The target is the bacterial arabinose 5-phosphate isomerase KdsD.

Target sequence: MNFDWNYSINTEKTMSTRKNETIRVNEVMLTLDRFPVIPEREILKETLEAMGRSRLGIACIVDSRNRLLGIITDGDIRRKLLKVQKPVSAFFVDDALDHAIKTPVTISPSDTLLKAVELMGTKQIWDLPVVDGQGILVGLLHLHPAVKVLLGISE

Starting binder sequence: GKILRIFILSGGGKQEVGVEVEEDDEEVLNEIFKVIKESKSLSPEELLKRLLKLLKKKFPNGEIEVSTLKKDKDSDDDDEDEETFILIKLIF

Computed backbone of the complex, before any changes:
Amino acid sequence: MNFDWNYSINTEKTMSTRKNETIRVNEVMLTLDRFPVIPEREILKETLEAMGRSRLGIACIVDSRNRLLGIITDGDIRRKLLKVQKPVSAFFVDDALDHAIKTPVTISPSDTLLKAVELMGTKQIWDLPVVDGQGILVGLLHLHPAVKVLLGISE
Amino acid sequence: GKILRIFILSGGGKQEVGVEVEEDDEEVLNEIFKVIKESKSLSPEELLKRLLKLLKKKFPNGEIEVSTLKKDKDSDDDDEDEETFILIKLIF
């Protein structure tokens, strides 16, 4: 039987060692009330306002059964604004889903935190939607607190 | 192959480094932590360079994958330091 060790060193003289192979995504993820969850018919303007209020650079768009239909990120919208060829006011009243990434990378709530952080690293993702086996949105994993939990570091 | 992972999280005036391995190898871990300690005041990019040099020397036949995420500083966030996450994955 193999055992894993995690070692961490920070500049504040705190050192921690953890076994964290069993920490699951659902133990660390934000629940649905903690990030923007947007109905499929919502307009882009309202979606961006919800992202601004939460101070998160992502919103998840869902259908009436809470299945994940897509995501909106600040970066993608900024890039789209630079290329828009219609009045900006018309852009903001489009359905948010029209401007969403419809095949986002996701993770299961039962996957290990280590797997999730590794995926976020390789896919260059700061925020990872969490969906169950039927594609139902159940949470959002934020990279910074996820890495801190994985390393055994409290703030 | 066996897997060794090094995580570097830098931002807000802190640099936090962790190592995750499948097997406990005290000698390898001690060498890695020595590099981390000697690089305490260096940028995460310079620490990465030194860690890669060590890992290539210790594991010349190993496969190394590096993932780096940087969160750019926004002009609207006065206390925002640049955040960097680096994952080094060694298969040996």
């Amino acid at each position: 039987m193999n055992f894993d060790w995690n070692y961490s060193i920070n500049t504040e003289k705190t050192m921690s060692t953890r076994k964290n192979e069993t920490i699951r995504v659902n133990e660390v993820m934000l629940t649905l009330d903690r990030f923007p969850v947007i109905p499929e018919r919502e307009i882009l303007k309202e979606t961006l306002e919800a992202m601004g209020r939460s101070r998160l650079g992502i919103a998840c768009i869902v259908d009436s059964r809470n299945r994940l239909l897509g995501i909106i990120t600040d970066g993608d919208i900024r890039r789209k604004l630079l290329k828009v060829q219609k009045p900006v006011s018309a852009f903001f009243v489009d359905d948010a889903l029209d401007h969403a990434i419809k095949t986002p990378v996701t993770i299961s709530p039962s996957d290990t935190l280590l797997k999730a952080v590794e995926l976020m690293g390789t896919k260059q993702i700061w925020d990872l939607p969490v969906v169950d086996g039927q594609g139902i949105l159940v949470g959002l994993l934020h990279l910074h607190p996820a890495v801190k939990v994985l390393l055994g570091i409290s703030e | 192959g066996k897997i060794l992972r090094i995580f570097i999280l830098s931002g807000g005036g802190k640099q936090e480094v962790g190592v995750e391995v499948e097997e406990d190898d005290e000698e390898v871990l001690n060498e890695i932590f020595k590099v981390i300690k000697e690089s305490k005041s260096l940028s995460p990019e310079e620490l990465l360079k030194r860690l890669l040099k060590l890992l290539k020397k210790k594991f010349p036949n190993g496969e190394i994958e590096v993932s780096t995420l940087k969160k750019d500083k926004d002009s609207d966030d006065d206390d925002e330091d640049e955040e960097t996450f680096i994952l080094i994955k060694l298969i040996f």

All structures and binding outcomes described here are computed predictions, not measurements.

## Trial 1: K70E+F85E

K70E+F85E in the binder is predicted to weaken binding greatly relative to the starting design, which serves as the template until a variant improves on it. Binder F85 originally rests against target V117, L143 and V147, while K70 only grazes target W126. The variant has no reliable placement. Putting a charge against that hydrophobic patch is a plausible cause, although K70E may contribute.

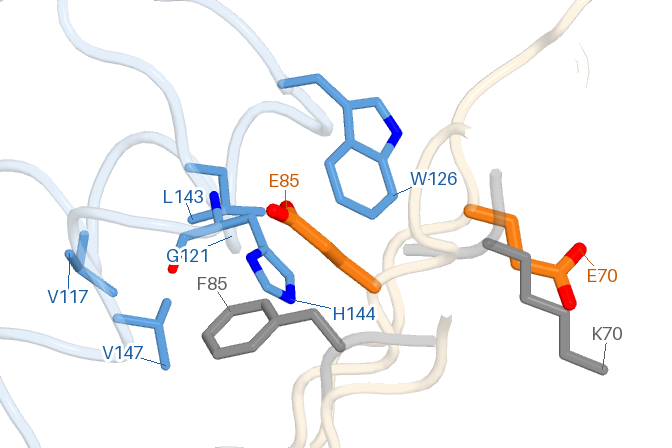
F85E and K70E, overlaid on the earlier pose near target V117, W126, L143 and V147, with old side chains gray, new ones orange and target residues blue. In every panel, a dashed line is a polar contact in that particular model; the description keeps to bonds found in a majority of the models.

## Trial 2: V19A+F85L

V19A+F85L likely leaves complex formation unaffected. Binder L85 still meets target L143 and V147, and binder L87 takes over the contact with V117. The binder moves, and its backbone hydrogen bond at position 19 switches from target Y7 to T14. A smaller hydrophobic residue appears tolerable at 85, but the template stands.

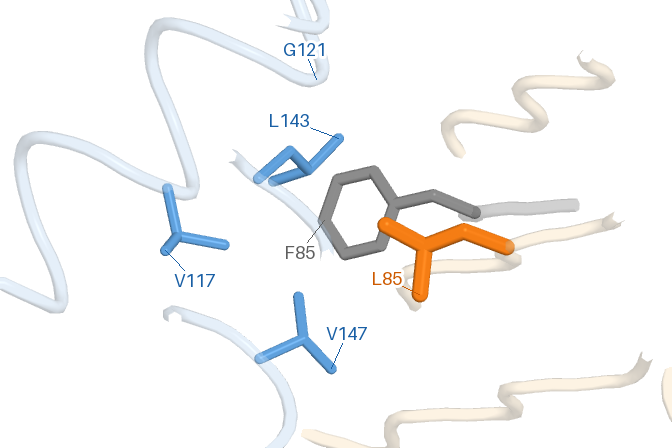
F85L beside target V117, L143 and V147.

## Trial 3: R5Y+E83T

The R5Y+E83T variant keeps its predicted affinity and is not adopted. Binder Y5 retains the contact with target L114 and replaces arginine's salt bridge to E118 with a hydrogen bond and packing. Binder T83 lies against target W126, which E83 only brushed. Position 5 may not need a charge.

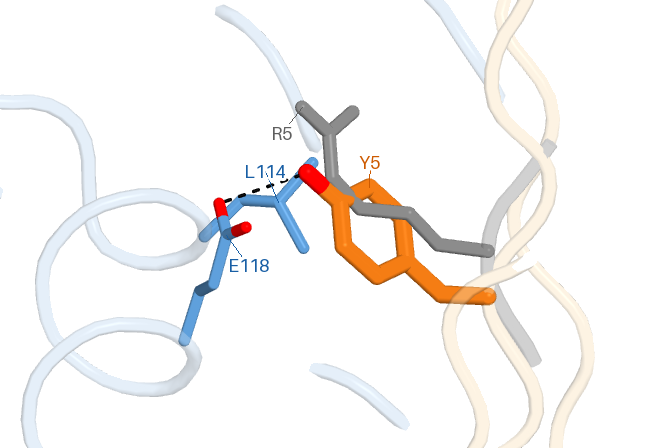
R5Y beside target L114 and E118.

## Trial 4: S67H+L69M

Predicted binding strength for the S67H+L69M variant is higher than for the template. Both positions lie on the binder's third strand. Histidine extends the contact at 67 from target G121 to T122. Methionine keeps target Q124, I125 and W126, gives up G121 and reaches L143.

The larger ring and the flexible chain plausibly fill this surface better, though their contributions cannot be separated. The binder also resettles, with its F85 leaving target V117. This variant becomes the template.

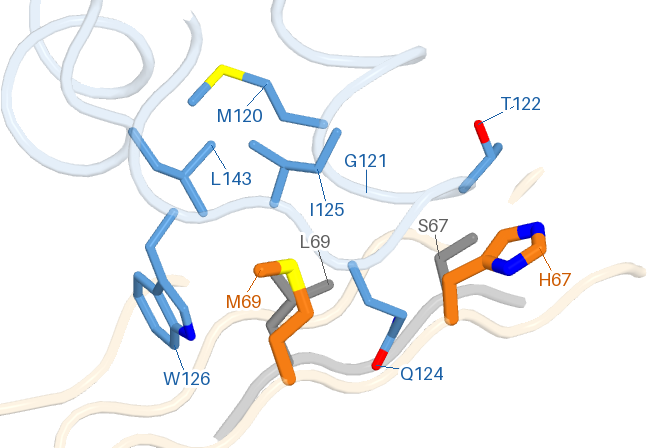
S67H and L69M among target G121, T122, Q124, I125, W126 and L143.

## Trial 5: R5Y+D24Y

R5Y+D24Y in the binder leaves modelled binding as it is. Y5 again touches target L114 and E118, trading the salt bridge for a hydrogen bond, while binder loop position 24 has no lasting target contact in either form. This supports tyrosine as an alternative at 5, but the template retains arginine.

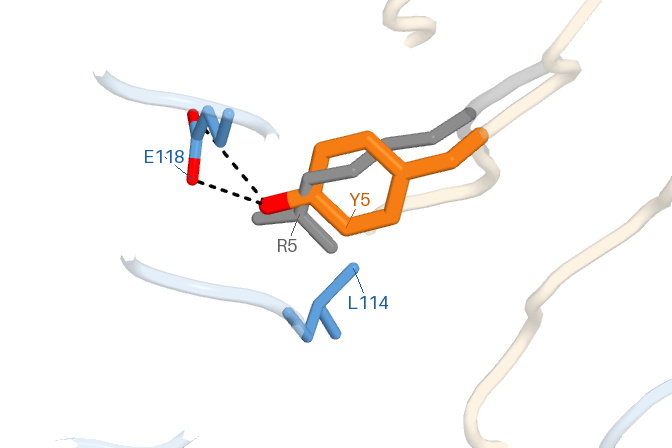
R5Y with target L114 and E118.

## Trial 6: E16V+L29I

E16V+L29I likely has little effect on complex formation and is set aside. On the binder's second strand, V16 stays against target I153 but cannot form glutamate's salt bridge to K148. Binder position 29 has no steady contact before or after. The salt bridge appears dispensable, perhaps because water competes for such charges.

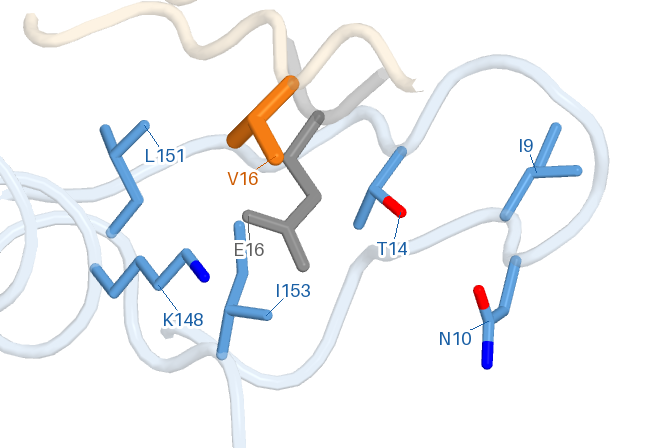
E16V near target K148, L151 and I153.

## Trial 7: L9Y+K71R

The L9Y+K71R variant gains predicted affinity. On the binder's first strand, L9 lay against target H144 and V147; tyrosine loses V147 but adds a hydrogen bond to H144. Binder R71 contacts target W126 as lysine did. As the binder adjusts, its E16 exchanges the salt bridge to target K148 for a hydrogen bond to H144.

Polar pairing with the histidine may help, as may arginine's flat, charged end beside the tryptophan ring, but neither substitution is tested alone. Both enter the template.

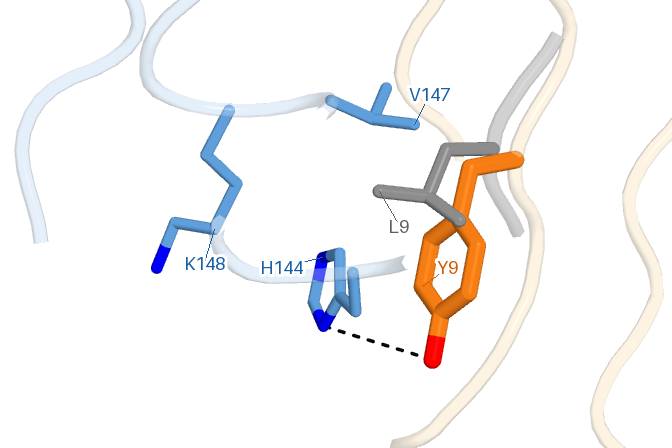
L9Y beside target H144, V147 and K148.

## Trial 8: D76A+L87R

Predicted binding strength for the D76A+L87R variant is lower than for the template, which is retained. Binder R87, on the fourth strand, adds a salt bridge to target E118, where leucine only packed. However, binder K89 loses its packing against E118, and F85 leaves target G121. Binder loop position 76 stays off the interface. Another positive charge may crowd a glutamate already paired with binder R5 and K89.

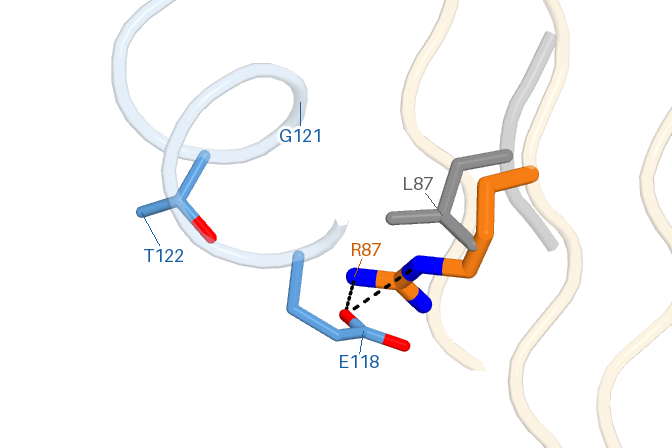
L87R beside target E118, G121 and T122.

## Trial 9: F7Y+E83Q

F7Y+E83Q in the binder sharply weakens predicted binding and is discarded. Binder F7, on the first strand, sits among target L114, V117, L150 and L151, whereas tyrosine keeps only V117 and L150. Binder Q83 touches target W126 as glutamate did. The added hydroxyl probably suits this nonpolar site poorly, though the lost charge at 83 could also matter.

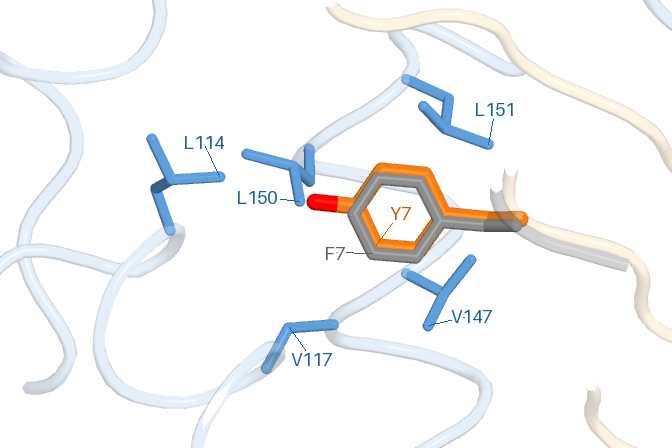
F7Y among target L114, V117, L150 and L151.

## Trial 10: Q15N+R71M

Q15N+R71M likely disfavors complex formation, so the template stays. Binder Q15 only skimmed target N6; asparagine forms a backbone hydrogen bond with it and contacts F3 and W5. Binder M71 remains against target W126. The added contacts do not explain the decline, which might reflect the loss of arginine or the binder's altered position.

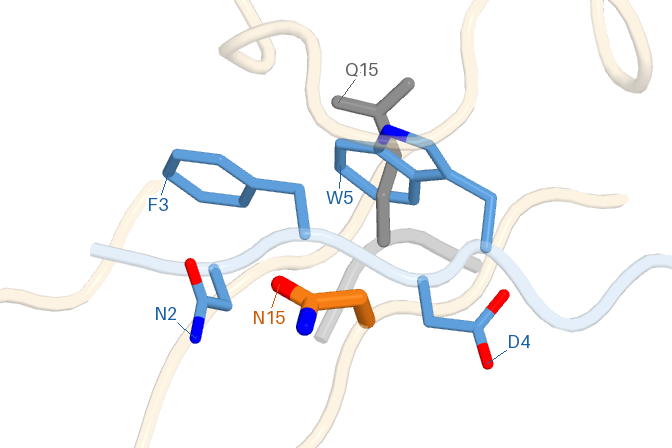
Q15N near target N2, F3, D4 and W5.

## Trial 11: F7Y+F33L

The F7Y+F33L variant loses predicted affinity and is not kept. Binder Y7 holds target V117, L150 and L151 but again misses L114. In the binder's first helix, L33 loses phenylalanine's faint contact with target S8. The decline is milder than in trial 9, but its recurrence with a different partner substitution points to the hydroxyl at 7.

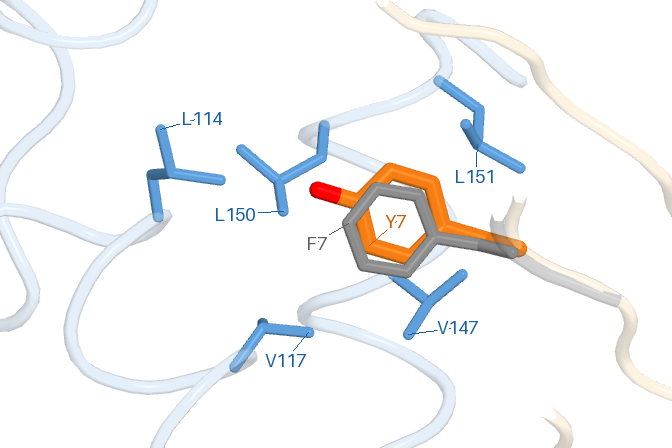
F7Y with target L114, V117, L150 and L151.

## Trial 12: D24L+R71F

Predicted binding strength for the D24L+R71F variant is level with the template, which remains in place. Binder F71 reaches beyond target W126 to L143 and H144, while binder Y9 abandons H144, including the hydrogen bond, for V147, K148 and I153. Binder L24 loses aspartate's marginal contact with target M15. The new aromatic packing may offset what is displaced.

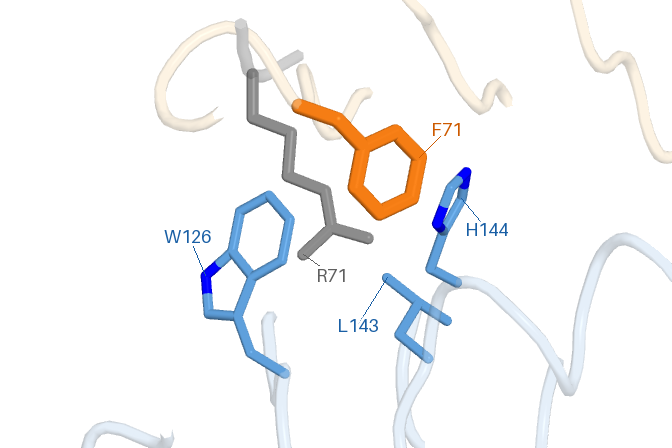
R71F beside target W126, L143 and H144, with the old binder overlaid on the new pose.

## Trial 13: G13R+D76Q

G13R+D76Q in the binder leaves predicted binding essentially unchanged and is not carried forward. Both positions are in loops and make no persistent target contact before or after, which probably explains the tolerance. The binder moves, and its R5 loses packing against target E118 without evident cost.

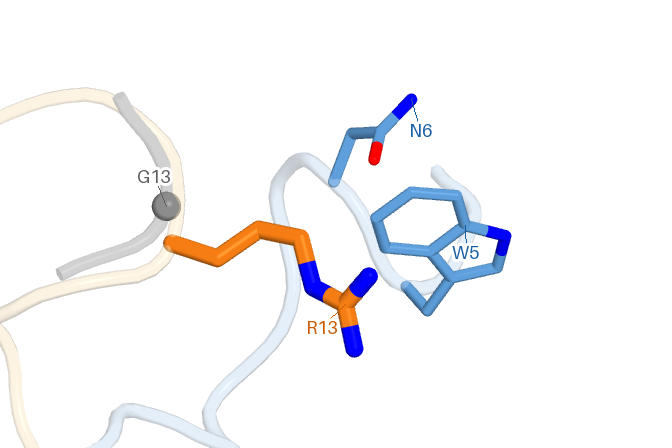
G13R with target W5 and N6, with the old binder overlaid on the new pose.

## Trial 14: F7R+E20A

F7R+E20A likely disfavors complex formation strongly and is dropped. Binder R7 only grazes target L114 and L150, forfeiting phenylalanine's close fit against these residues, V117 and L151. Binder A20 removes a like-charge approach to target E21 but also a contact with L114. A charge in the hydrophobic site is the likelier cause, consistent with both F7Y results.

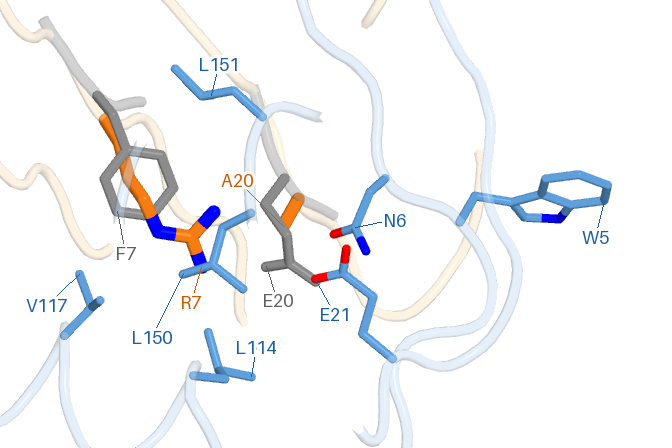
F7R and E20A near target E21, L114, V117, L150 and L151.

## Trial 15: L29F+L87M

The L29F+L87M variant keeps its modelled affinity, and the template is unchanged. Binder M87 contacts target E118 as leucine did and adds G121, which binder F85 gives up. Binder position 29 swaps target M15 for K13. Contacts seem merely redistributed, and methionine appears better tolerated at 87 than arginine.

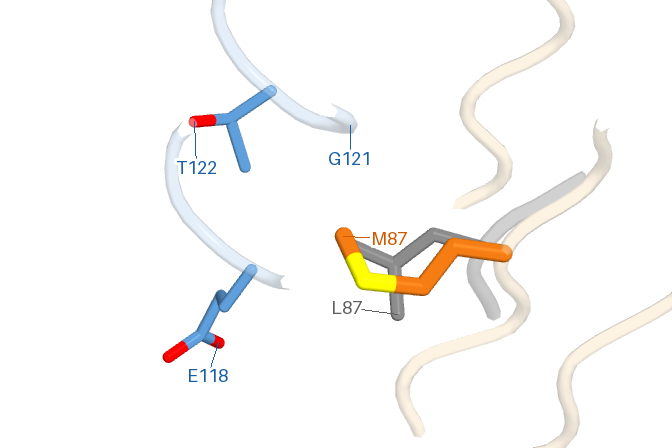
L87M beside target E118, G121 and T122.

## Trial 16: L29Q+L47M

Predicted binding strength for the L29Q+L47M variant matches that of the template, so neither substitution is kept. Binder Q29 loses leucine's contact with target M15, and position 47, in the binder's second helix, remains away from the target. Together with L29I and L29F, this suggests that position 29 contributes little.

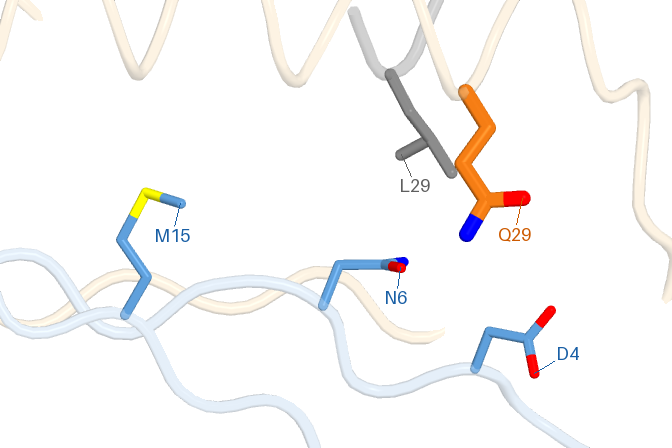
L29Q near target D4, N6 and M15.

## Trial 17: H67V+R71P

H67V+R71P in the binder greatly weakens predicted binding and is rejected. V67 retains target G121 but loses T122, and P71 scarcely reaches target W126. Proline also lacks the backbone NH used in strand pairing, so it may distort the binder's third strand. Either substitution could account for the loss.

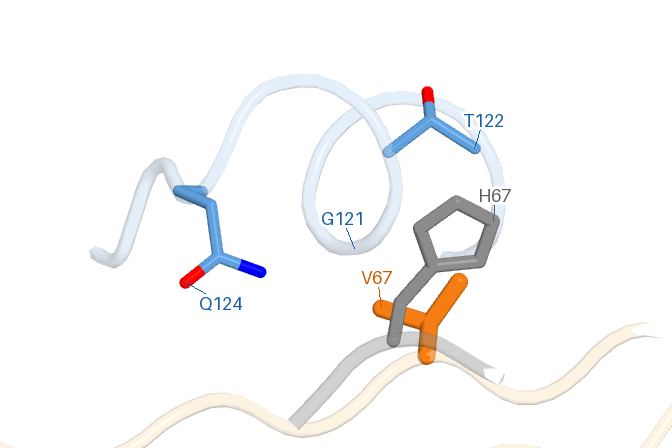
H67V beside target G121, T122 and Q124.

## Trial 18: F33Y+M69W

F33Y+M69W likely disfavors complex formation by a wide margin. Binder W69 keeps target W126 and L143 but exchanges Q124 and I125 for V117, M120 and G121. Binder F7 loses target V117, and Y9 loses its hydrogen bond to H144. Binder Y33 has no stable target contact. The rigid indole is probably too bulky here and displaces neighboring contacts, although F33Y is not excluded.

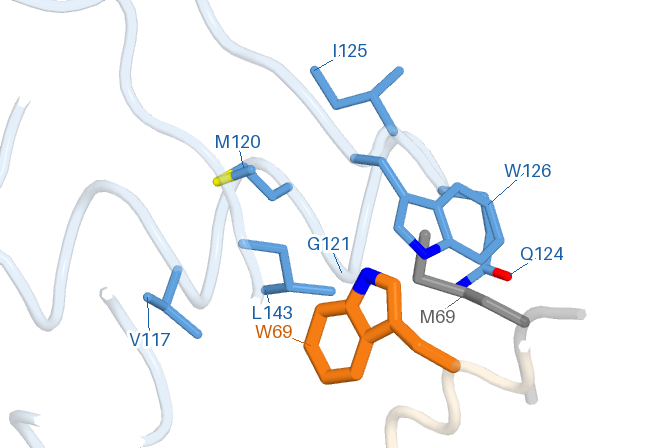
M69W among target V117, M120, G121, Q124, I125, W126 and L143.

## Final design and target preferences

The best design is the trial 7 variant, carrying L9Y+S67H+L69M+K71R. Its interface is modelled with confidence, and it is predicted to bind far better than the starting design.

Final binder sequence: GKILRIFIYSGGGKQEVGVEVEEDDEEVLNEIFKVIKESKSLSPEELLKRLLKLLKKKFPNGEIEVHTMKRDKDSDDDDEDEETFILIKLIF

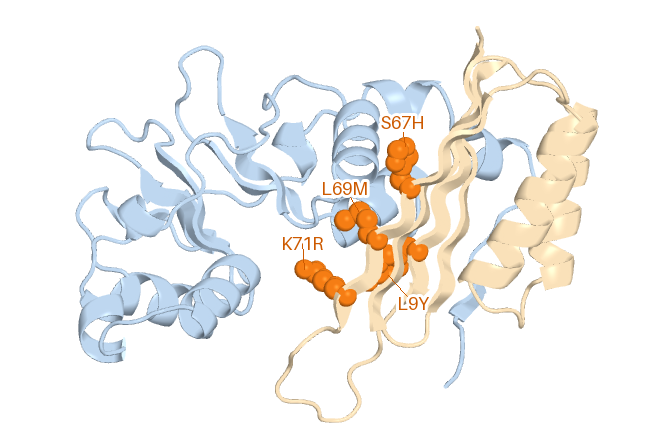
The final complex, with the target pale blue, the binder pale orange and side chains that differ from the start as orange spheres.

The predictions favor a hydrophobic center presented by the binder's strands, though paired substitutions leave individual roles inferred. Binder position 7 suits phenylalanine against target L114, V117, L150 and L151. Position 85 suits phenylalanine or leucine against target L143 and V147. Position 69 favors a flexible, nonpolar methionine along target Q124, I125, W126 and L143, with histidine at 67 covering target G121 and T122.

Around this center, the predictions favor tyrosine at binder position 9 near target H144, and arginine or phenylalanine at 71 against target W126. Target E118 is served by binder K89, arginine or tyrosine at 5, and leucine or methionine at 87.

The predictions argue against a hydroxyl or charge at binder position 7, glutamate at 85, tryptophan at 69, arginine at 87, and valine at 67 combined with proline at 71. Added salt bridges or peripheral contacts do not by themselves promise stronger predicted binding.